A nanobody against a ubiquitin-like domain-containing protein

The target was a ubiquitin-like domain-containing protein from Lachnospiraceae, or possibly one domain of it. Its site combined a β-strand, a helix and the adjoining loops. All structures and binding effects described here were computed rather than measured, and may be mistaken.

Target sequence: MKITITFKNGNTGESYDIAMDSRQRIETTLRVMKENLPGSMEGIGDRPQLRSDRTGRRLSEQSTYEESHIYTGDILLVSGEKDKK

Starting nanobody: EVQLVESGGGLVQPGGSLRLSCAASGRTSDLDIMAWYRQAPGKGRELVAGIHRLGVEIYADSVKGRFTISRDNAKNTLYLQMNSLRPEDTAVYYCAAIDSVVRIRNRLRDEYVSYWGQGTLVTVSS

Modelled complex:
């Protein structure tokens, strides 16, 4: 099922509307954004931290959006561990 | 080599809709991304929306909820459905494609686009 969500870089505050099949792994989104879109992964580094803004739960990039219970209208917060350390 | 031809631009009133098309021909099998950019008078060219071969669609915040990108792989045609148009959407809209061999970070920067169309003008005016 196609979903539309907000991809938000928690380090810069920049956000993007993205859409994909909900059966796609979140890691595919991260790879596409890192490879193709200026600034989308700025400051995040190699070990992104993923969180649902709606639930506050930490997510695994190895999981699908469907398995992670991410629905249209949700915000995927992506940040770097470097800010925590 | 890939050639891109845009169509569908024109004059429309605020609140109206337009559908842009981009016909791609040539060696299109190696394209990772097709996208729409726009350039308003006196401004730089900016990404509007992109679609990756893996099915991820990306939209600029300024067009959120109003524009939809799609691709018909059988026809090698990229579309942009533009709804609820505003005067600030006035620009020349360019079709763009990025070849899979481009390995540079931030490939959606316009300097890394592999192929450009000639552009189609969209004017939103009352």
């Amino acid at each position: 099922m196609k979903i539309t969500i907000t991809f938000k870089n928690g380090n810069t505050g920049e956000s993007y509307d993205i859409a994909m099949d909900s059966r796609q792994r979140i890691e595919t989104t991260l790879r596409v954004m890192k490879e193709n879109l200026p600034g989308s992964m700025e400051g995040i580094g190699d070990r992104p931290q993923l969180r649902s803004d709606r639930t506050g739960r930490r997510l695994s990039e190895q999981s699908t959006y469907e398995e992670s219970h991410i629905y249209t209208g949700d915000i995927l917060l992506v940040s770097g561990e470097k800010d925590k350390k | 080599e890939v050639q891109l031809v845009e169509s569908g631009g024109g004059l429309v009133q605020p609140g109206g809709s337009l559908r842009l098309s981009c016909a791609a021909s040539g060696r299109t099998s190696d394209l990772d991304i097709m996208a729409w950019y726009r350039q308003a008078p006196g401004k730089g060219r900016e990404l509007v929306a992109g679609i990756h071969r893996l099915g991820v669609e990306i939209y600029a915040d300024s067009v959120k909820g109003r524009f939809t990108i799609s691709r018909d792989n059988a026809k090698n045609t990229l579309y942009l459905q533009m709804n609820s148009l505003r005067p600030e959407d006035t620009a020349v809209y360019y079709c763009a494609a990025i070849d899979s061999v481009v390995r540079i970070r931030n490939r959606l920067r316009d300097e890394y686009v592999s192929y450009w169309g000639q552009g189609t003008l969209v004017t939103v005016s009352s």

In the starting complex, CDR2 residues E57 and Y59 made backbone hydrogen bonds with A19 and D17 in the target strand, while the binder's H52 and V56 rested against V32 in the target helix. CDR3 residues 106 to 109 covered target E35 to P38, where the helix gave way to a loop. Each candidate was made from and compared with the template, the best design up to that point.

The first candidate carried N106→F and R107→Q in CDR3, and predicted affinity fell. N106 had lain against target L37 and P38, while R107 had formed a salt bridge with target E35 and a hydrogen bond with N36. Glutamine lacks the charge for that bridge, a possible cost, but the new complex could not be modelled reliably.

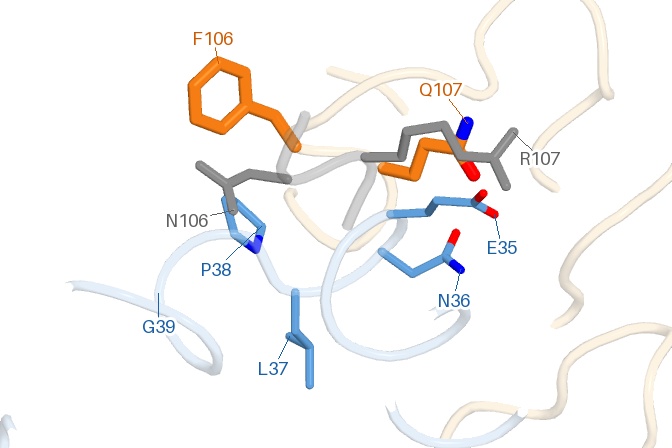
N106→F and R107→Q near target E35 to G39, with old side chains gray, new ones orange and target residues blue. These views use one predicted model apiece and draw its polar contacts as dashes; a bond that most other predictions lack is treated as absent in the text.

Pairing V56→I in CDR2 with N106→P in CDR3 was predicted to improve binding greatly. Valine had reached only target V32, whereas isoleucine, one carbon larger, also met Q24, T28 and T29. Proline kept the contact with target P38, lost that with L37, and may have helped by stiffening the loop. Both replacements passed into the new template.

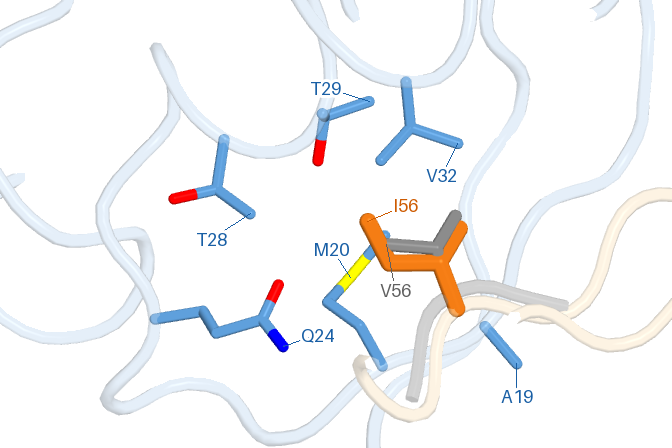
V56→I among target Q24, T28, T29 and V32.

With L54→V and I56→V, both in CDR2, predicted affinity fell sharply. Position 54 kept its backbone hydrogen bond to target Q24 and gained a contact with T28, but position 56 again touched only target V32. Poorer filling of the space beside the helix was the likely cause, although the replacements were not examined separately.

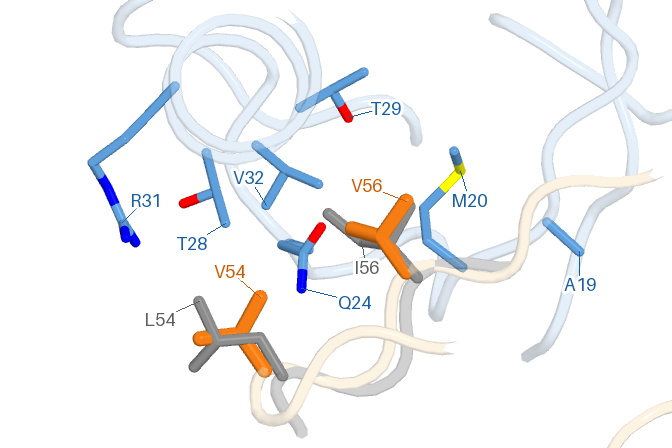
L54→V and I56→V beside target Q24, T28, T29 and V32.

The CDR2 replacements G55→R and Y59→K were computed to be strongly unfavorable. G55 had just grazed target A19 and M20, and Y59 had lain against target D17 as well as pairing with its backbone. No dependable structure emerged. Arginine may have been too large for the glycine's place, and lysine lacked tyrosine's flat packing surface.

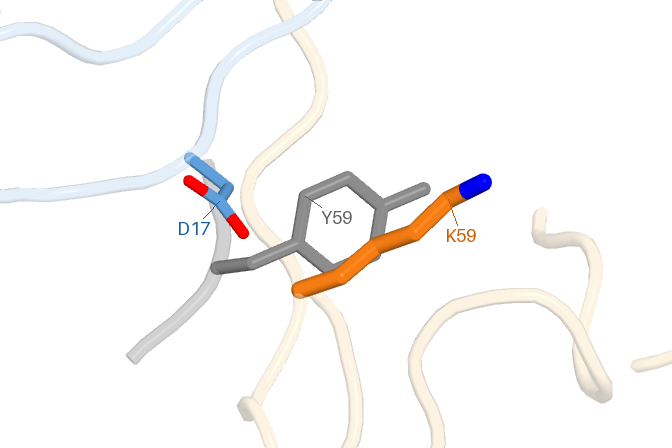
Y59→K beside target D17.

A candidate with I58→T in CDR2 and R103→Y in CDR3 had much reduced predicted binding. I58 had made a nonpolar contact with target M33, whereas R103 had only brushed target E35. The new arrangement was uncertain, but a smaller, polar threonine would plausibly be a poor partner for methionine.

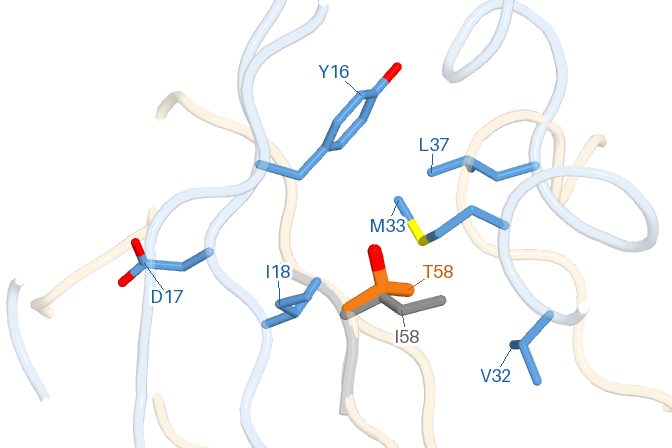
I58→T, overlaid on the template's pose, near target I18, V32, M33 and L37.

Predicted affinity fell steeply with G55→F and Y59→R in CDR2. These replacements again put bulk near target A19 and M20 and removed the ring beside target D17, and again the nanobody could not be placed with confidence. Any attraction between arginine and the aspartate was apparently too little to compensate.

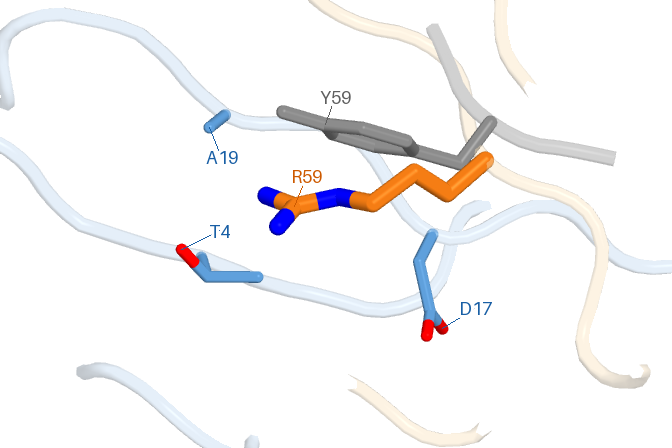
Y59→R near target T4, D17 and A19.

Together, I56→L in CDR2 and L108→V in CDR3 were predicted to impair binding severely. I56 had fitted against the target helix, and L108 had touched target N36 and L37 while bonding to the backbone of N36. The new contacts could not be established. Both side chains stayed hydrophobic, which suggested that branching or reach mattered at one or both positions.

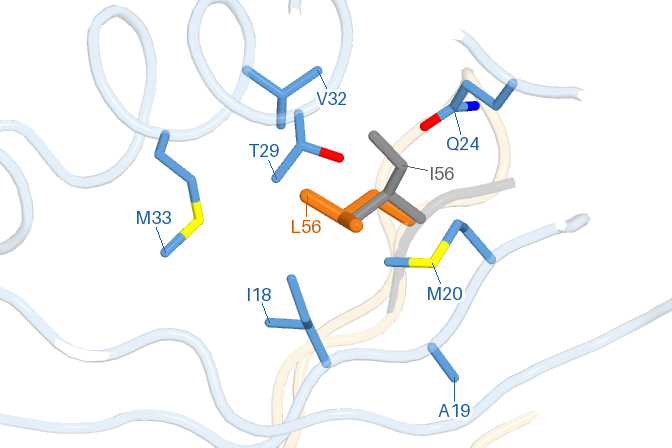
I56→L among target I18, M20, Q24, T29 and V32.

The next candidate combined P106→N and Y112→F in CDR3, and predicted binding was reduced. Asparagine still touched target P38 and even added a backbone hydrogen bond with E35, while neither aromatic residue at 112 engaged the target consistently. The contacts did not explain the loss, though it fitted a role for proline in restraining the loop.

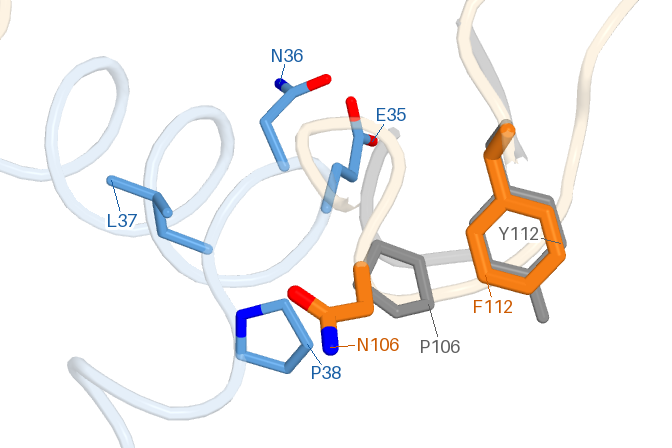
P106→N and Y112→F, with target E35 to P38.

When P106→N was instead joined by I104→V, also in CDR3, predicted affinity fell a long way. N106 made the same contacts as in the preceding candidate, and position 104 went from no lasting contact to a glancing one with target E35. Neither accounted for the larger decline.

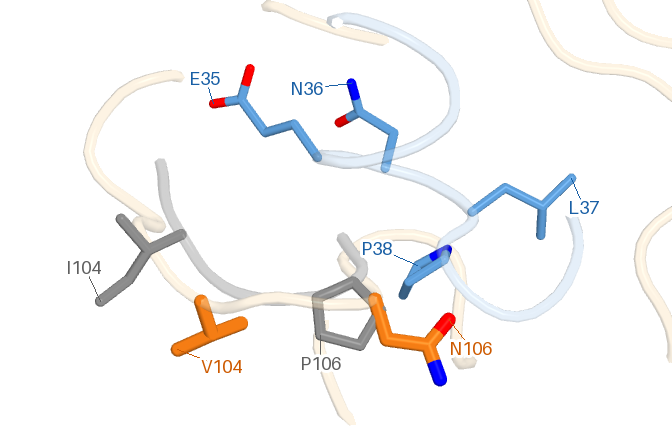
P106→N and I104→V, with target E35 to P38.

In CDR2, H52→N with G55→V was computed to be highly unfavorable. The histidine ring had rested on target V32, and the glycine had sat near target A19 and M20. The modelled complex was too uncertain to read. Asparagine may have covered the helix less well, or β-branched valine may have strained a backbone suited to glycine.

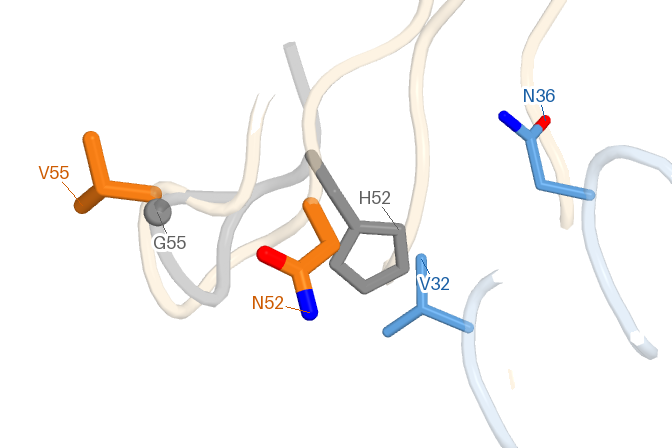
H52→N and G55→V, with target V32 and N36.

Predicted binding was greatly reduced by I56→P in CDR2 together with P106→N in CDR3. The candidate gave up both the isoleucine that spanned target Q24, T28, T29 and V32 and the proline beside target P38, and no convincing binding mode was found. At 56, proline offered less reach and may also have distorted the backbone.

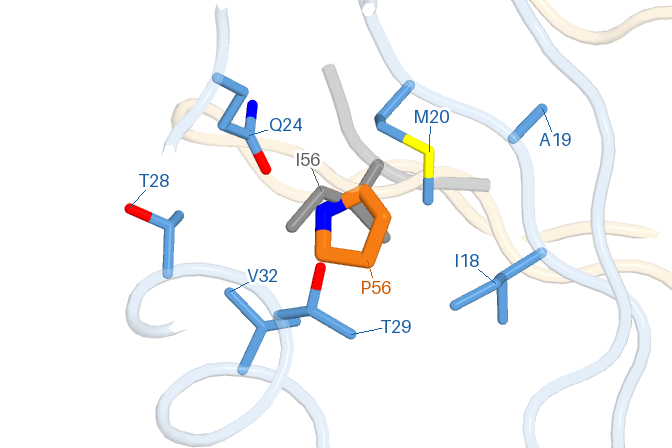
I56→P among target Q24, T28, T29 and V32.

Y59→H in CDR2 and R105→K in CDR3 were predicted to impair binding markedly. Histidine preserved the backbone hydrogen bond with target D17 but no longer packed against that residue, and the binder's D61 now lay close to its like charge. Lysine, like arginine, scarcely met target E35. Lost packing and repulsion at the strand seemed the likelier explanation.

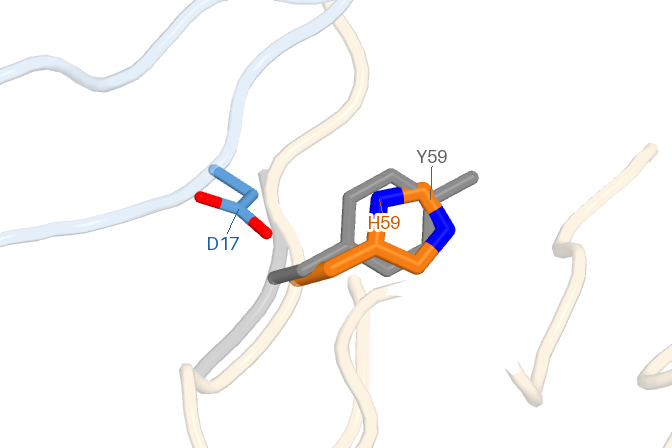
Y59→H beside target D17.

With I33→V in CDR1 and I58→F in CDR2, predicted affinity rose. The shorter valine largely withdrew from target N36, and phenylalanine leaned on target L37 where isoleucine had met M33. Elsewhere, R105 settled against target E35 and P106 against target N36 and L37, although I56 lost target T29. The larger ring may have encouraged closer seating at the helix end, but its share was not isolated. This candidate became the template.

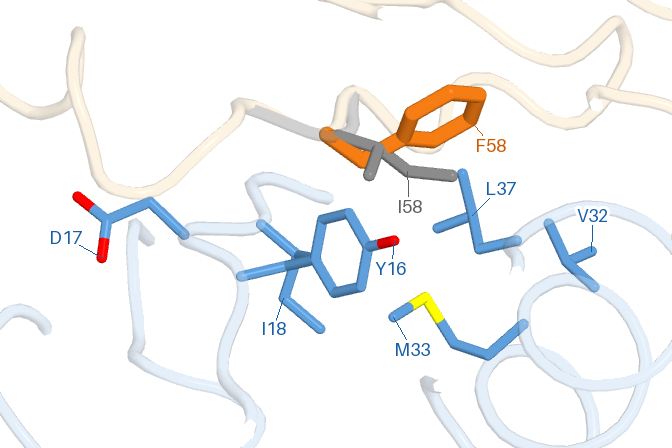
I58→F near target I18, V32, M33 and L37.

On this template, I56→P with P106→N was computed to be very unfavorable. I56 had been touching target Q24, T28 and V32, and P106 target N36, L37 and P38. As before, the pair yielded no trustworthy structure, so the replacements at binder positions 33 and 58 apparently could not offset it.

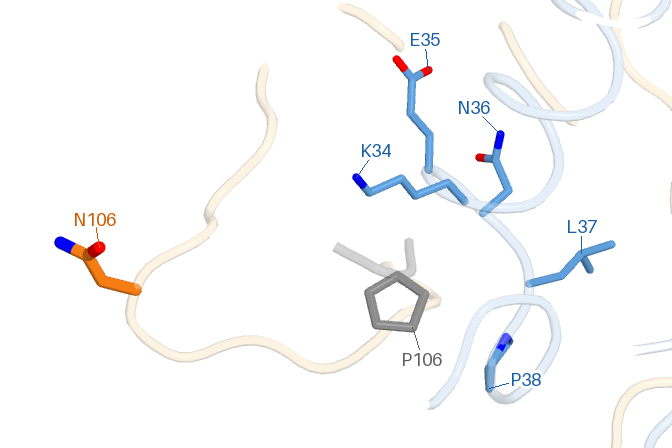
P106→N, overlaid on the template's pose, near target K34 to P38.

Another candidate carried H52→N and L54→S in CDR2, and predicted affinity fell substantially. H52 had covered target V32, and L54 had made a backbone hydrogen bond to target Q24. Serine could in principle keep such a bond, so reduced packing or an altered loop shape seemed more likely, though the geometry remained unresolved.

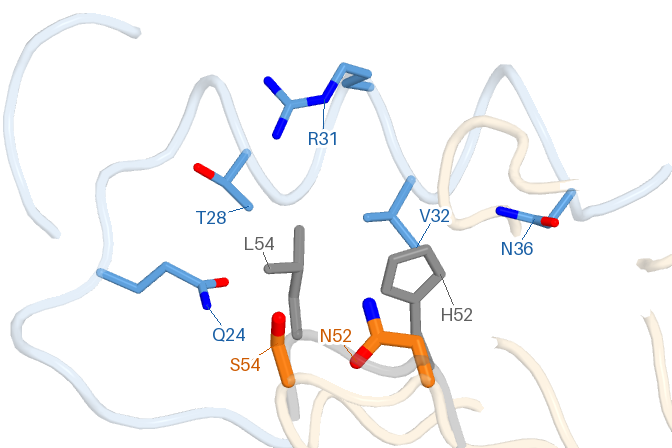
H52→N and L54→S, overlaid on the template's pose, near target Q24, T28 and V32.

The CDR3 replacements I104→E and D110→P were predicted to improve binding. Neither position held a persistent contact with the target before or after, so the contacts offered no explanation. Glutamate may have suited an exposed position, and proline may have steadied the loop. Both were retained.

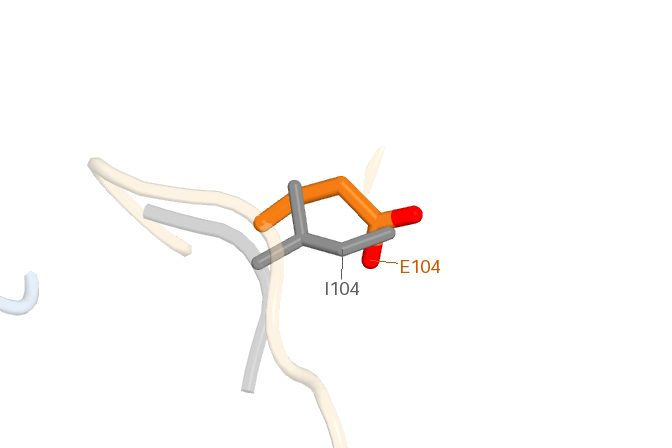
I104→E, with no target residue near enough to be shown.

This candidate was the best overall, with predicted binding greatly improved over the starting nanobody. It carried I33→V, V56→I, I58→F, I104→E, N106→P and D110→P.

Final nanobody: EVQLVESGGGLVQPGGSLRLSCAASGRTSDLDVMAWYRQAPGKGRELVAGIHRLGIEFYADSVKGRFTISRDNAKNTLYLQMNSLRPEDTAVYYCAAIDSVVRERPRLRPEYVSYWGQGTLVTVSS

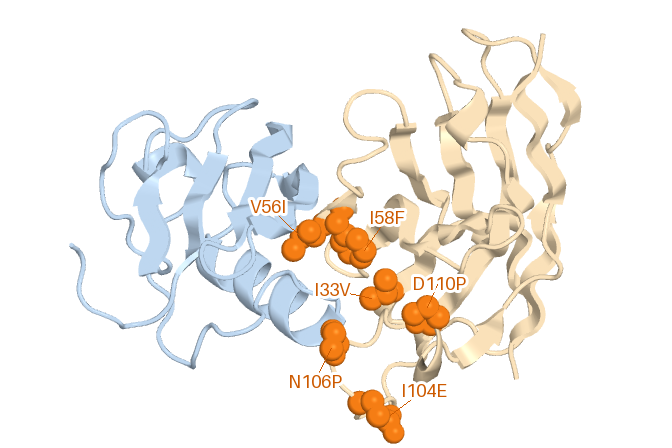
The final complex, with the target pale blue, the binder pale orange and side chains that differ from the start as orange spheres.

The predictions favored a binder that engaged the strand, the helix and the following loop together. At the strand, E57 and Y59 paired with the backbone of target A19 and D17. The acidic E57 also formed a salt bridge with target K2, while Y59 and framework K64 lay against target D17. Along the helix, the favored set was H52 on target V32, isoleucine at 56 between target Q24 and V32, and a large nonpolar residue at 58, with phenylalanine reaching target L37. In CDR3, it was R105 against target E35, proline at 106 over target N36 to P38, and R107 and L108 bonding to the backbone of target E35 and N36.

The predictions disfavored candidates with larger residues in place of G55, valine, leucine or proline at 56, small polar residues at 52, 54 or 58, lysine, arginine or histidine at 59, asparagine at 106, glutamine at 107 or valine at 108. Because replacements always came in pairs, each single-position preference remained an inference, best supported for isoleucine at 56, tyrosine at 59, glycine at 55 and proline at 106.